# Fitting an antibody to argininosuccinate lyase 2

The target was argininosuccinate lyase 2 (argH2) from *Mesorhizobium japonicum*, possibly a single domain of it. The site covered one face of a helix and the neighboring loops and strands.

Target sequence: ATELQRHSIPIPETWLATSIRDVENILAHGTLPVVVKPVSGSGSSGVRLCDSAAAAIAGFNSAKSVLQDQVDLPSPDILIQQYVEGKEYSAEIIAYDGKLHCLGILAKHKGPPPCFVEVGHDFPAPLLEPSLQELASFASGAVSALGLEFGPAHVEFVITESGPVIIEVNPRLAGGMIPVMLSHALGTSILDMVIRLYA

Starting antibody Fv: VH: QITLKESGPTLVKPTQTLTLTCTVSGFFLGSWGMHWIRQPPGKALEWLGVIWSNGSTYYNAAFMSRLTITKDNSKNQVVLTMNNMDPVDTATYYCARKTWLVGYFDYWGQGTLVTVSS VL: DIQMTQSPSSLSASVGDRVTITCKASQDIRNQVAWYQQKPGKAPKLLIYDASRLETGVPDRFSGSGYGTDFTFTISSLQPEDIATYFCQQYLNFPFTFGQGTKLEIK

The two are predicted to dock like this:
């Protein structure tokens, strides 16, 4: 997040909370609505849109419950993030030999608020080629700003009325069925491609 | 307030190189693609190319051998360079920003007329 | 490249008249058409996008229709300030291309 801000790449304000006190302190500065989600998790498990302090505290407890199903974790952290409204997409990028290759742009489908359960993905996103190229350029720019020189990156972003906003950049393959969907659509194994990069 | 303004020479001799600068304000150039479009007098607009947020470019094939688009995000500037100018390149040159996800242009510069003659 | 052919090339009409301009694409472009107004010496102004959607702040006497290859732009009741050149743009694919324009005059 901080590295993206140094490159003037739009990101939502994001905070880390380890207790209800942290949640209260973050919200005391008047930042609503927010999304409350676990630091680590799959899909949209434990993710909740909150438009009040009471909703944010409830979301914190729910997200903490998701993390506590893993008995070996120390005190788990919860992310509180400014809500950004718009169409959500993801990009799958491979960094190799100083070059970035966008394997595809996916449109994310989410269930209704407040939980935003992921209900599916479209590949390719239902966009025309000029728009796909533009999204790929934006996502690749974010990965480049973070200095990733080698390996896969999964980029999540939202297109708002005032432009694009990066939600997340993960230096890993996407979760769920995305690698399988891309492998089927592209006619090659994405996992094999990644394994060969590390060989 | 979003603004785009083209600047550069208004007269260029044949075979010379044209350099035009688009200066922007009111948005982050590193988050938006910028397009160059020209209009010969009395004729249709011609799309020249785009520079995307990451600095990559895509040019109209009719111009790609002579066309370079660059930018400097810290200066809020996008630069068009067009080599080997000819009198048929006489046109008003615009920079423009298109909407995200859709390809129409909602912000245009005022345009600058470039005349190519000896 | 997708060619956009516009007709008529010029048009003269009276205040209050209904004016119709057409644009034909050389291939199916779905609804990926915008219409612009350009006054002499000025940059184009967006009026219509997605073939039929009115841009914010544009008077409702302007409208558009069409899908596929044939598109129509209409001014329902011509006003004196509507003197301009009007043109279409396709945005299905690169390169983006424009109609040659219709010069509208008040007689």
């Amino acid at each position: 997040a901080t590295e993206l801000q140094r490159h003037s790449i739009p990101i939502p304000e994001t905070w880390l909370a380890t207790s209800i006190r942290d949640v209260e302190n973050i919200l005391a500065h008047g930042t609503l609505p927010v999304v409350v989600k676990p630091v680590s998790g799959s899909g949209s498990s434990g993710v909740r849109l909150c438009d009040s302090a009471a909703a944010a505290i409830a979301g914190f407890n729910s997200a903490k419950s998701v993390l506590q199903d893993q008995v070996d974790l120390p005190s788990p952290d919860i992310l509180i993030q400014q809500y950004v409204e718009g169409k959500e997409y993801s990009a799958e990028i491979i960094a190799y030999d100083g070059k970035l290759h966008c394997l595809g742009i996916l449109a994310k489908h989410k269930g209704p608020p407040p939980c935003f359960v992921e209900v599916g993905h479209d590949f390719p996103a239902p966009l025309l080629e000029p728009s796909l190229q533009e999204l790929a350029s934006f996502a690749s720019g974010a990965v480049s700003a973070l200095g990733l020189e080698f390996g896969p990156a999964h980029v999540e972003f939202v297109i708002t009325e005032s432009g694009p906003v990066i939600i997340e950049v993960n230096p890993r393959l996407a979760g769920g069925m995305i690698p399988v969907m891309l492998s089927h659509a592209l006619g090659t194994s994405i996992l094999d491609m990644v394994i060969r990069l590390y060989a | 307030q979003i603004t785009l303004k083209e600047s550069g020479p208004t007269l260029v001799k044949p075979t010379q190189t044209l350099t035009l600068t688009c200066t922007v304000s009111g948005f982050f150039l590193g988050s938006w693609g910028m397009h160059w479009i020209r209009q010969p007098p009395g004729k249709a607009l011609e799309w020249l190319g785009v520079i995307w947020s990451n600095g990559s470019t895509y040019y109209n094939a009719a111009f790609m051998s002579r066309l370079t688009i660059t930018k400097d995000n810290s200066k809020n500037q996008v630069v068009l360079t067009m080599n080997n100018m000819d009198p048929v390149d006489t046109a008003t040159y615009y920079c423009a920003r298109k909407t995200w996800l859709v390809g129409y242009f909602d912000y245009w510069g005022q345009g600058t007329l470039v005349t190519v003659s000896s | 490249d997708i060619q956009m052919t516009q007709s008529p090339s010029s048009l003269s009409a009276s205040v209050g008249d209904r004016v119709t301009i057409t644009c034909k694409a050389s291939q199916d472009i779905r609804n990926q058409v915008a219409w612009y107004q350009q006054k002499p010496g000025k940059a184009p102004k967006l009026l219509i996008y997605d073939a039929s959607r009115l841009e914010t702040g544009v008077p409702d006497r302007f409208s558009g229709s069409g899908y596929g290859t044939d598109f129509t732009f209409t001014i329902s009741s011509l006003q004196p300030e509507d003197i301009a050149t009007y043109f279409c743009q396709q945005y299905l694919n690169f390169p983006f291309t424009f109609g040659q324009g219709t010069k509208l005059e008040i007689k």

None of these antibodies was made or assayed; structures and outcomes alike were computed. Numbering runs sequentially along each chain, and each trial was compared with the baseline, the best design up to that point.

## The helix face and its rim

Trial 1 combined heavy-chain N54S and W100R, which were strongly detrimental to predicted binding. N54 had hydrogen-bonded to target S137, while W100 had rested against target E134, L135, F138, I159 and P164. Afterward, the antibody could not be placed reliably. Arginine probably suited that largely hydrophobic patch poorly, though the edits were not separated.

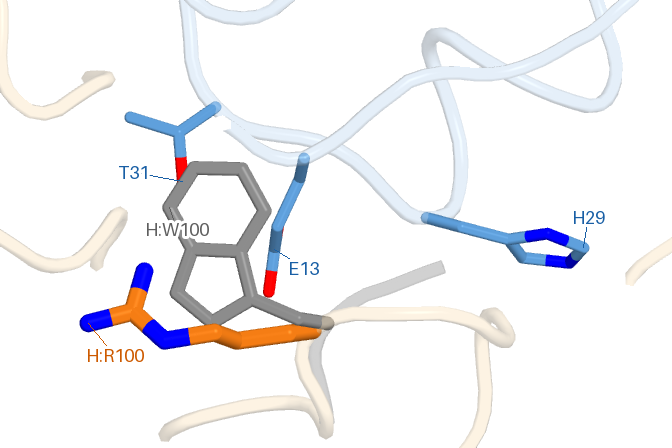
Heavy-chain W100R near target E13, H29 and T31, with the previous binder overlaid (old side chain gray, new one orange, target residues blue). These views use one predicted model apiece and draw its polar contacts as dashes; the description keeps to bonds found in a majority of the models.

With light-chain R30M and F96W applied in trial 2, modelled binding persisted about unchanged, and the baseline stood. Position 30 only grazed target L128 either way, and tryptophan covered target P130 as phenylalanine had. The heavy chain gained hydrogen bonds but lost a contact with target P10.

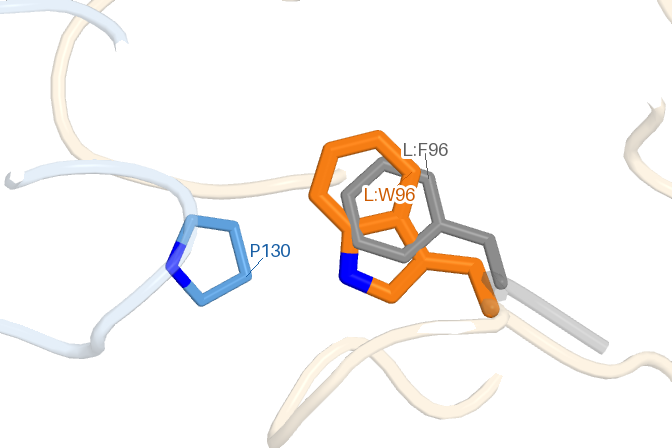
Light-chain F96W beside target P130.

When it came to heavy-chain F28S and light-chain F96Y in trial 3, predicted binding got slightly better, and both were kept. F28 had merely brushed target S8, whereas serine hydrogen-bonded to its backbone. Tyrosine retained the ring contact with target P130, and the heavy-chain L101 backbone gained a hydrogen bond to target E134. Either edit could have helped.

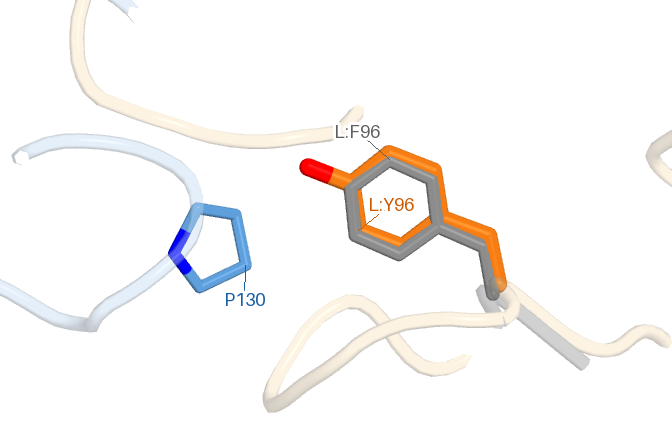
Light-chain F96Y beside target P130.

## CDR-H3 and the middle of the helix

Once the binder took on heavy-chain K98M in trial 4, its expected engagement was severely impaired. K98 had formed a salt bridge with target E134; with methionine, no dependable binding arrangement emerged. Methionine is similarly long but uncharged, so this lone edit suggested that the charge pair was central.

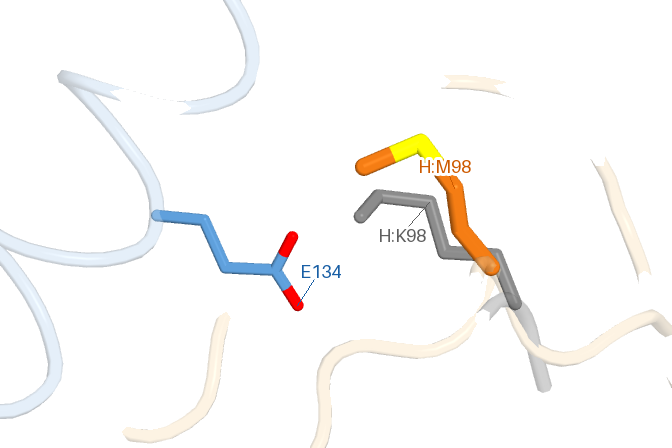
Heavy-chain K98M beside target E134.

Given heavy-chain W100N and light-chain L92Y in trial 5, computed binding dropped sharply. W100 had covered the hydrophobic patch and L92 had leaned on target L128, but the new complex was too uncertain to interpret. Small, polar asparagine probably could not replace tryptophan's broad ring, although the bulkier tyrosine may also have interfered.

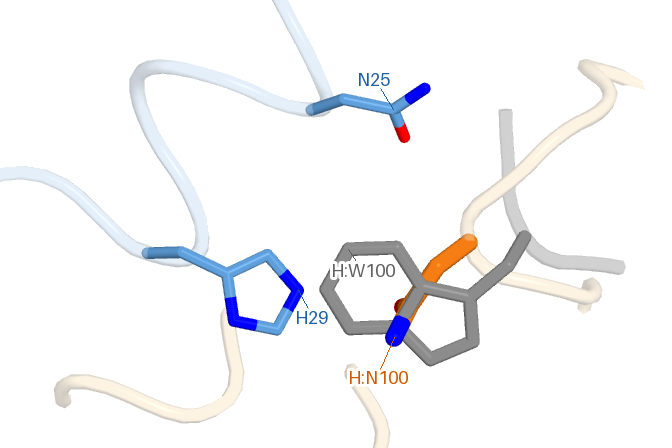
Heavy-chain W100N near target N25 and H29, with the previous binder overlaid.

## CDR-H2 and the light-chain flank

For predicted binding, trial 6's heavy-chain N54S and light-chain Y96E were highly detrimental. In the baseline, N54 had lain against target S137 and Y96 against target P130; the variant had no trustworthy placement. Charged glutamate was plausibly a poor partner for proline's nonpolar ring. However, N54S had also featured in trial 1 and could not be cleared.

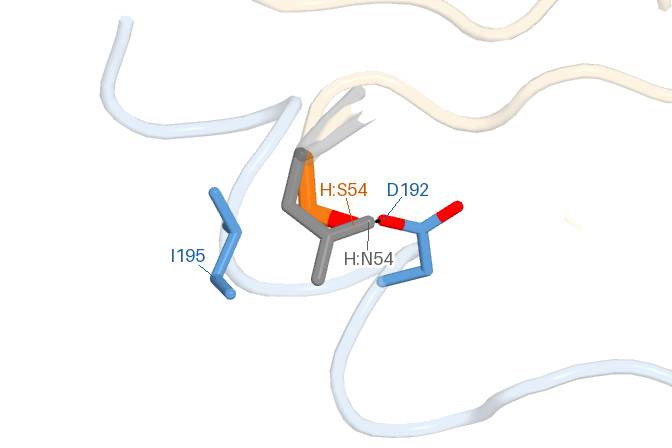
Heavy-chain N54S near target D192 and I195, with the previous binder overlaid.

When heavy-chain N54G and light-chain Q32Y were applied in trial 7, modelled binding strengthened, and both joined the baseline. The G54 backbone and nearby heavy-chain S56 now hydrogen-bonded to target S137, perhaps because glycine allows turns that other residues resist. Tyrosine took over glutamine's contact with target L128, offering a broader nonpolar face. The pair prevailed even though light-chain L92 and Y96 lost their packing against target L128 and P130.

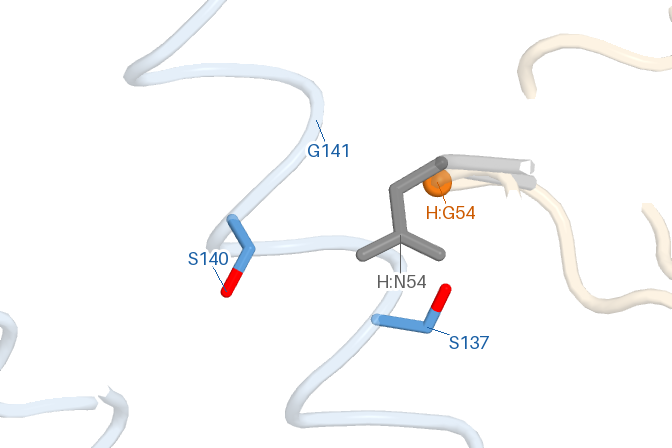
Heavy-chain N54G with target S137, S140 and G141.

As for heavy-chain W52T and W100K in trial 8, predicted binding got far worse. W52 had spanned target Q133, E134 and S137, and W100 the hydrophobic patch. Without them, the antibody found no convincing fit. Lost aromatic surface was a likely cause, though each edit's share was unknown.

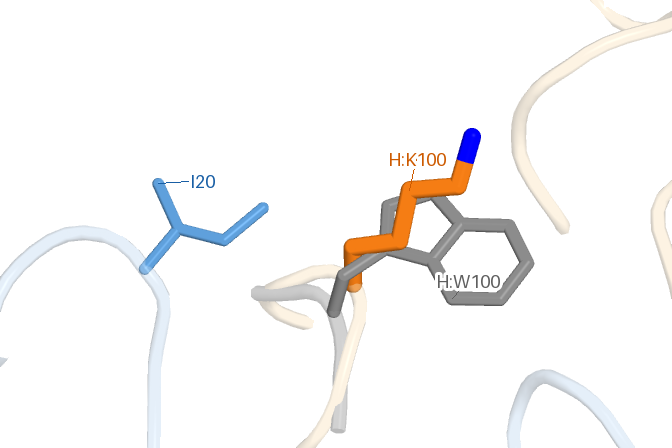
Heavy-chain W100K near target I20, with the previous binder overlaid.

After the binder took on light-chain Y91M in trial 9, its expected engagement was roughly preserved, and the edit was not kept. Both side chains only skimmed target L128, suggesting a tolerant position. Light-chain L92 regained its contact there, while heavy-chain S28 and L101 lost their hydrogen bonds to target S8 and E134.

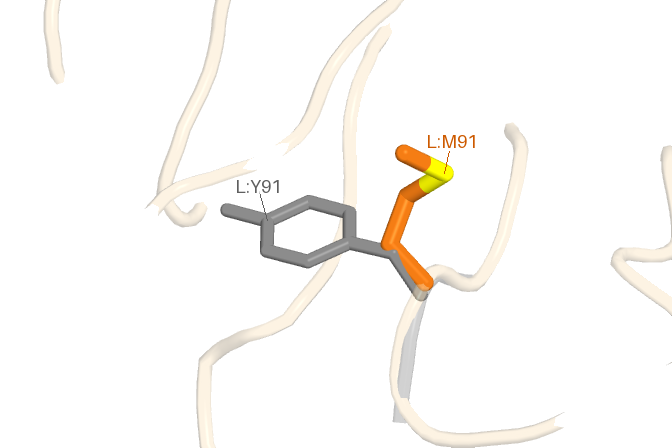
Light-chain Y91M, with no target residue near enough to draw.

Computed binding fell steeply in trial 10, given heavy-chain W52K and light-chain Y32Q. W52 had lain along the target helix and Y32 against target L128, but no credible complex remained. Because earlier baselines had accommodated Q32, suspicion fell mainly on exchanging a flat ring for flexible, charged lysine.

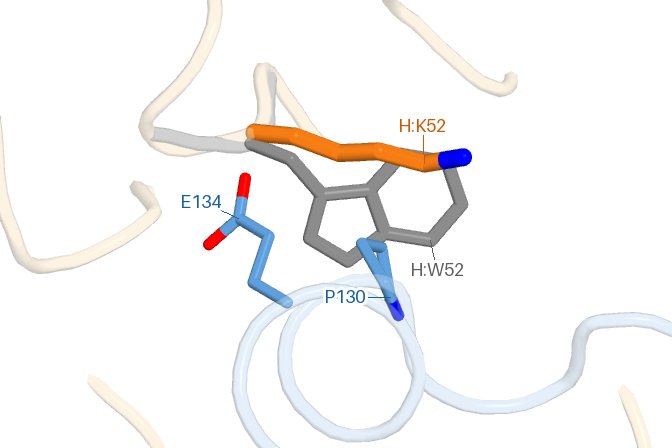
Heavy-chain W52K near target P130 and E134, with the previous binder overlaid.

## The start of the helix and the surrounding loops

As far as predicted binding went, heavy-chain T99Q and light-chain F94L in trial 11 were beneficial, and both were carried forward. Glutamine kept threonine's glancing contact with target E134 and just reached target E161. Leucine replaced phenylalanine against target P130, where light-chain Y96 resumed packing, and heavy-chain W52 gained a hydrogen bond to target Q133. The smaller leucine may have let its neighbors settle, but neither edit was tried alone.

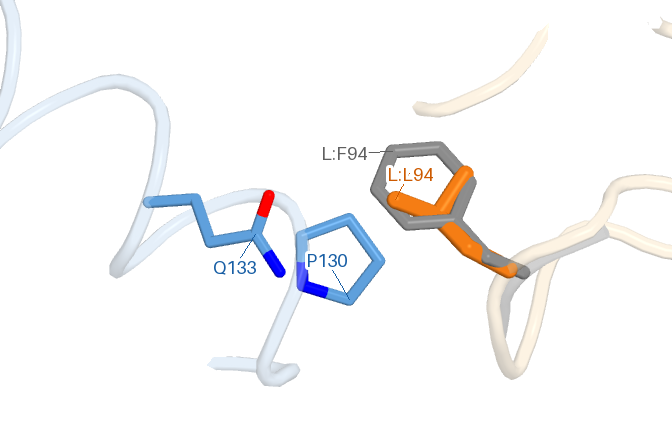
Light-chain F94L with target P130 and Q133.

With heavy-chain S28H and L101H applied in trial 12, modelled binding weakened. H28 touched target S8 without serine's hydrogen bond. H101 still met target Y89, L135 and I159, and added L127, but lost leucine's backbone hydrogen bonds to target S131 and E134. A polar ring may have sat awkwardly among those hydrophobic residues, although either edit could explain the decline.

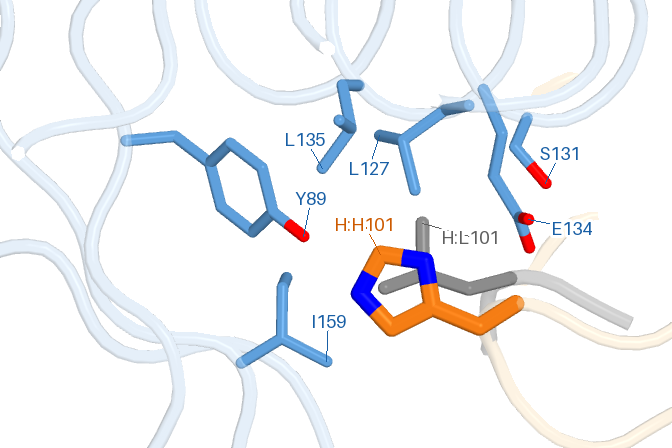
Heavy-chain L101H among target Y89, L127, S131, E134, L135 and I159.

When it came to heavy-chain G55S and light-chain N93Y in trial 13, predicted binding stayed about where it was, leaving the baseline in place. Position 55 remained at the fringe of target S137, and position 93 went from grazing target P130 to no consistent contact. New packing between heavy-chain Y58 and target Q133 brought no evident advantage.

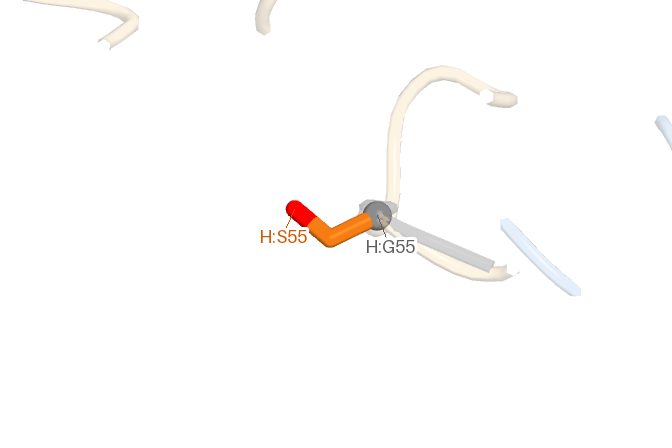
Heavy-chain G55S, with no target residue near enough to draw.

With heavy-chain S31M and V102T in trial 14, expected engagement was essentially preserved, and neither was adopted. Methionine met target P10 and P164 as serine had, and position 102 still hardly reached target S131. Heavy-chain Q99 gained a hydrogen bond to the target E161 backbone while heavy-chain L101 lost its bond to target S131, possibly an even trade.

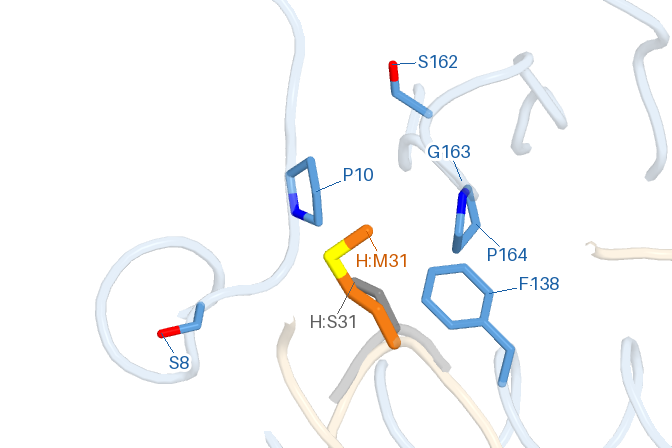
Heavy-chain S31M with target S8, P10, F138, S162, G163 and P164.

## The whole interface

The best design came from trial 11 and carried heavy-chain F28S, N54G and T99Q with light-chain Q32Y, F94L and F96Y. Its predicted binding was far better than the starting antibody's, with moderate confidence in the modelled interface.

Final sequence: VH: QITLKESGPTLVKPTQTLTLTCTVSGFSLGSWGMHWIRQPPGKALEWLGVIWSGGSTYYNAAFMSRLTITKDNSKNQVVLTMNNMDPVDTATYYCARKQWLVGYFDYWGQGTLVTVSS VL: DIQMTQSPSSLSASVGDRVTITCKASQDIRNYVAWYQQKPGKAPKLLIYDASRLETGVPDRFSGSGYGTDFTFTISSLQPEDIATYFCQQYLNLPYTFGQGTKLEIK

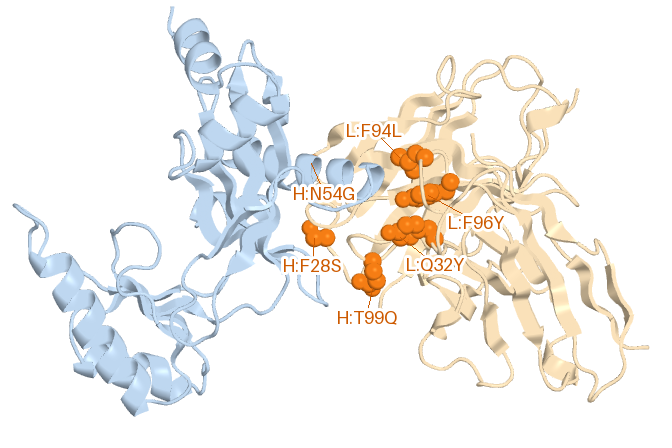
The final complex, with the target pale blue, the binder pale orange and side chains that differ from the start as orange spheres.

In the heavy chain, the predictions favored a positive charge at 98 facing target E134, tryptophans at 52 along the helix and 100 over the hydrophobic patch, and leucine at 101. Around that core, they favored small residues that made or permitted hydrogen bonds: serine at 28 and glycine at 54. In the light chain, they favored nonpolar faces, with tyrosine at 32 against target L128, and leucine at 94 and an aromatic ring at 96 against target P130.

They argued against neutralizing heavy-chain K98, replacing heavy-chain W52, W100 or L101 with polar or charged residues, and putting serine at heavy-chain 54 or an acid at light-chain 96. Of these preferences, only the one for K98 rested on an isolated edit; the rest were inferred from pairs.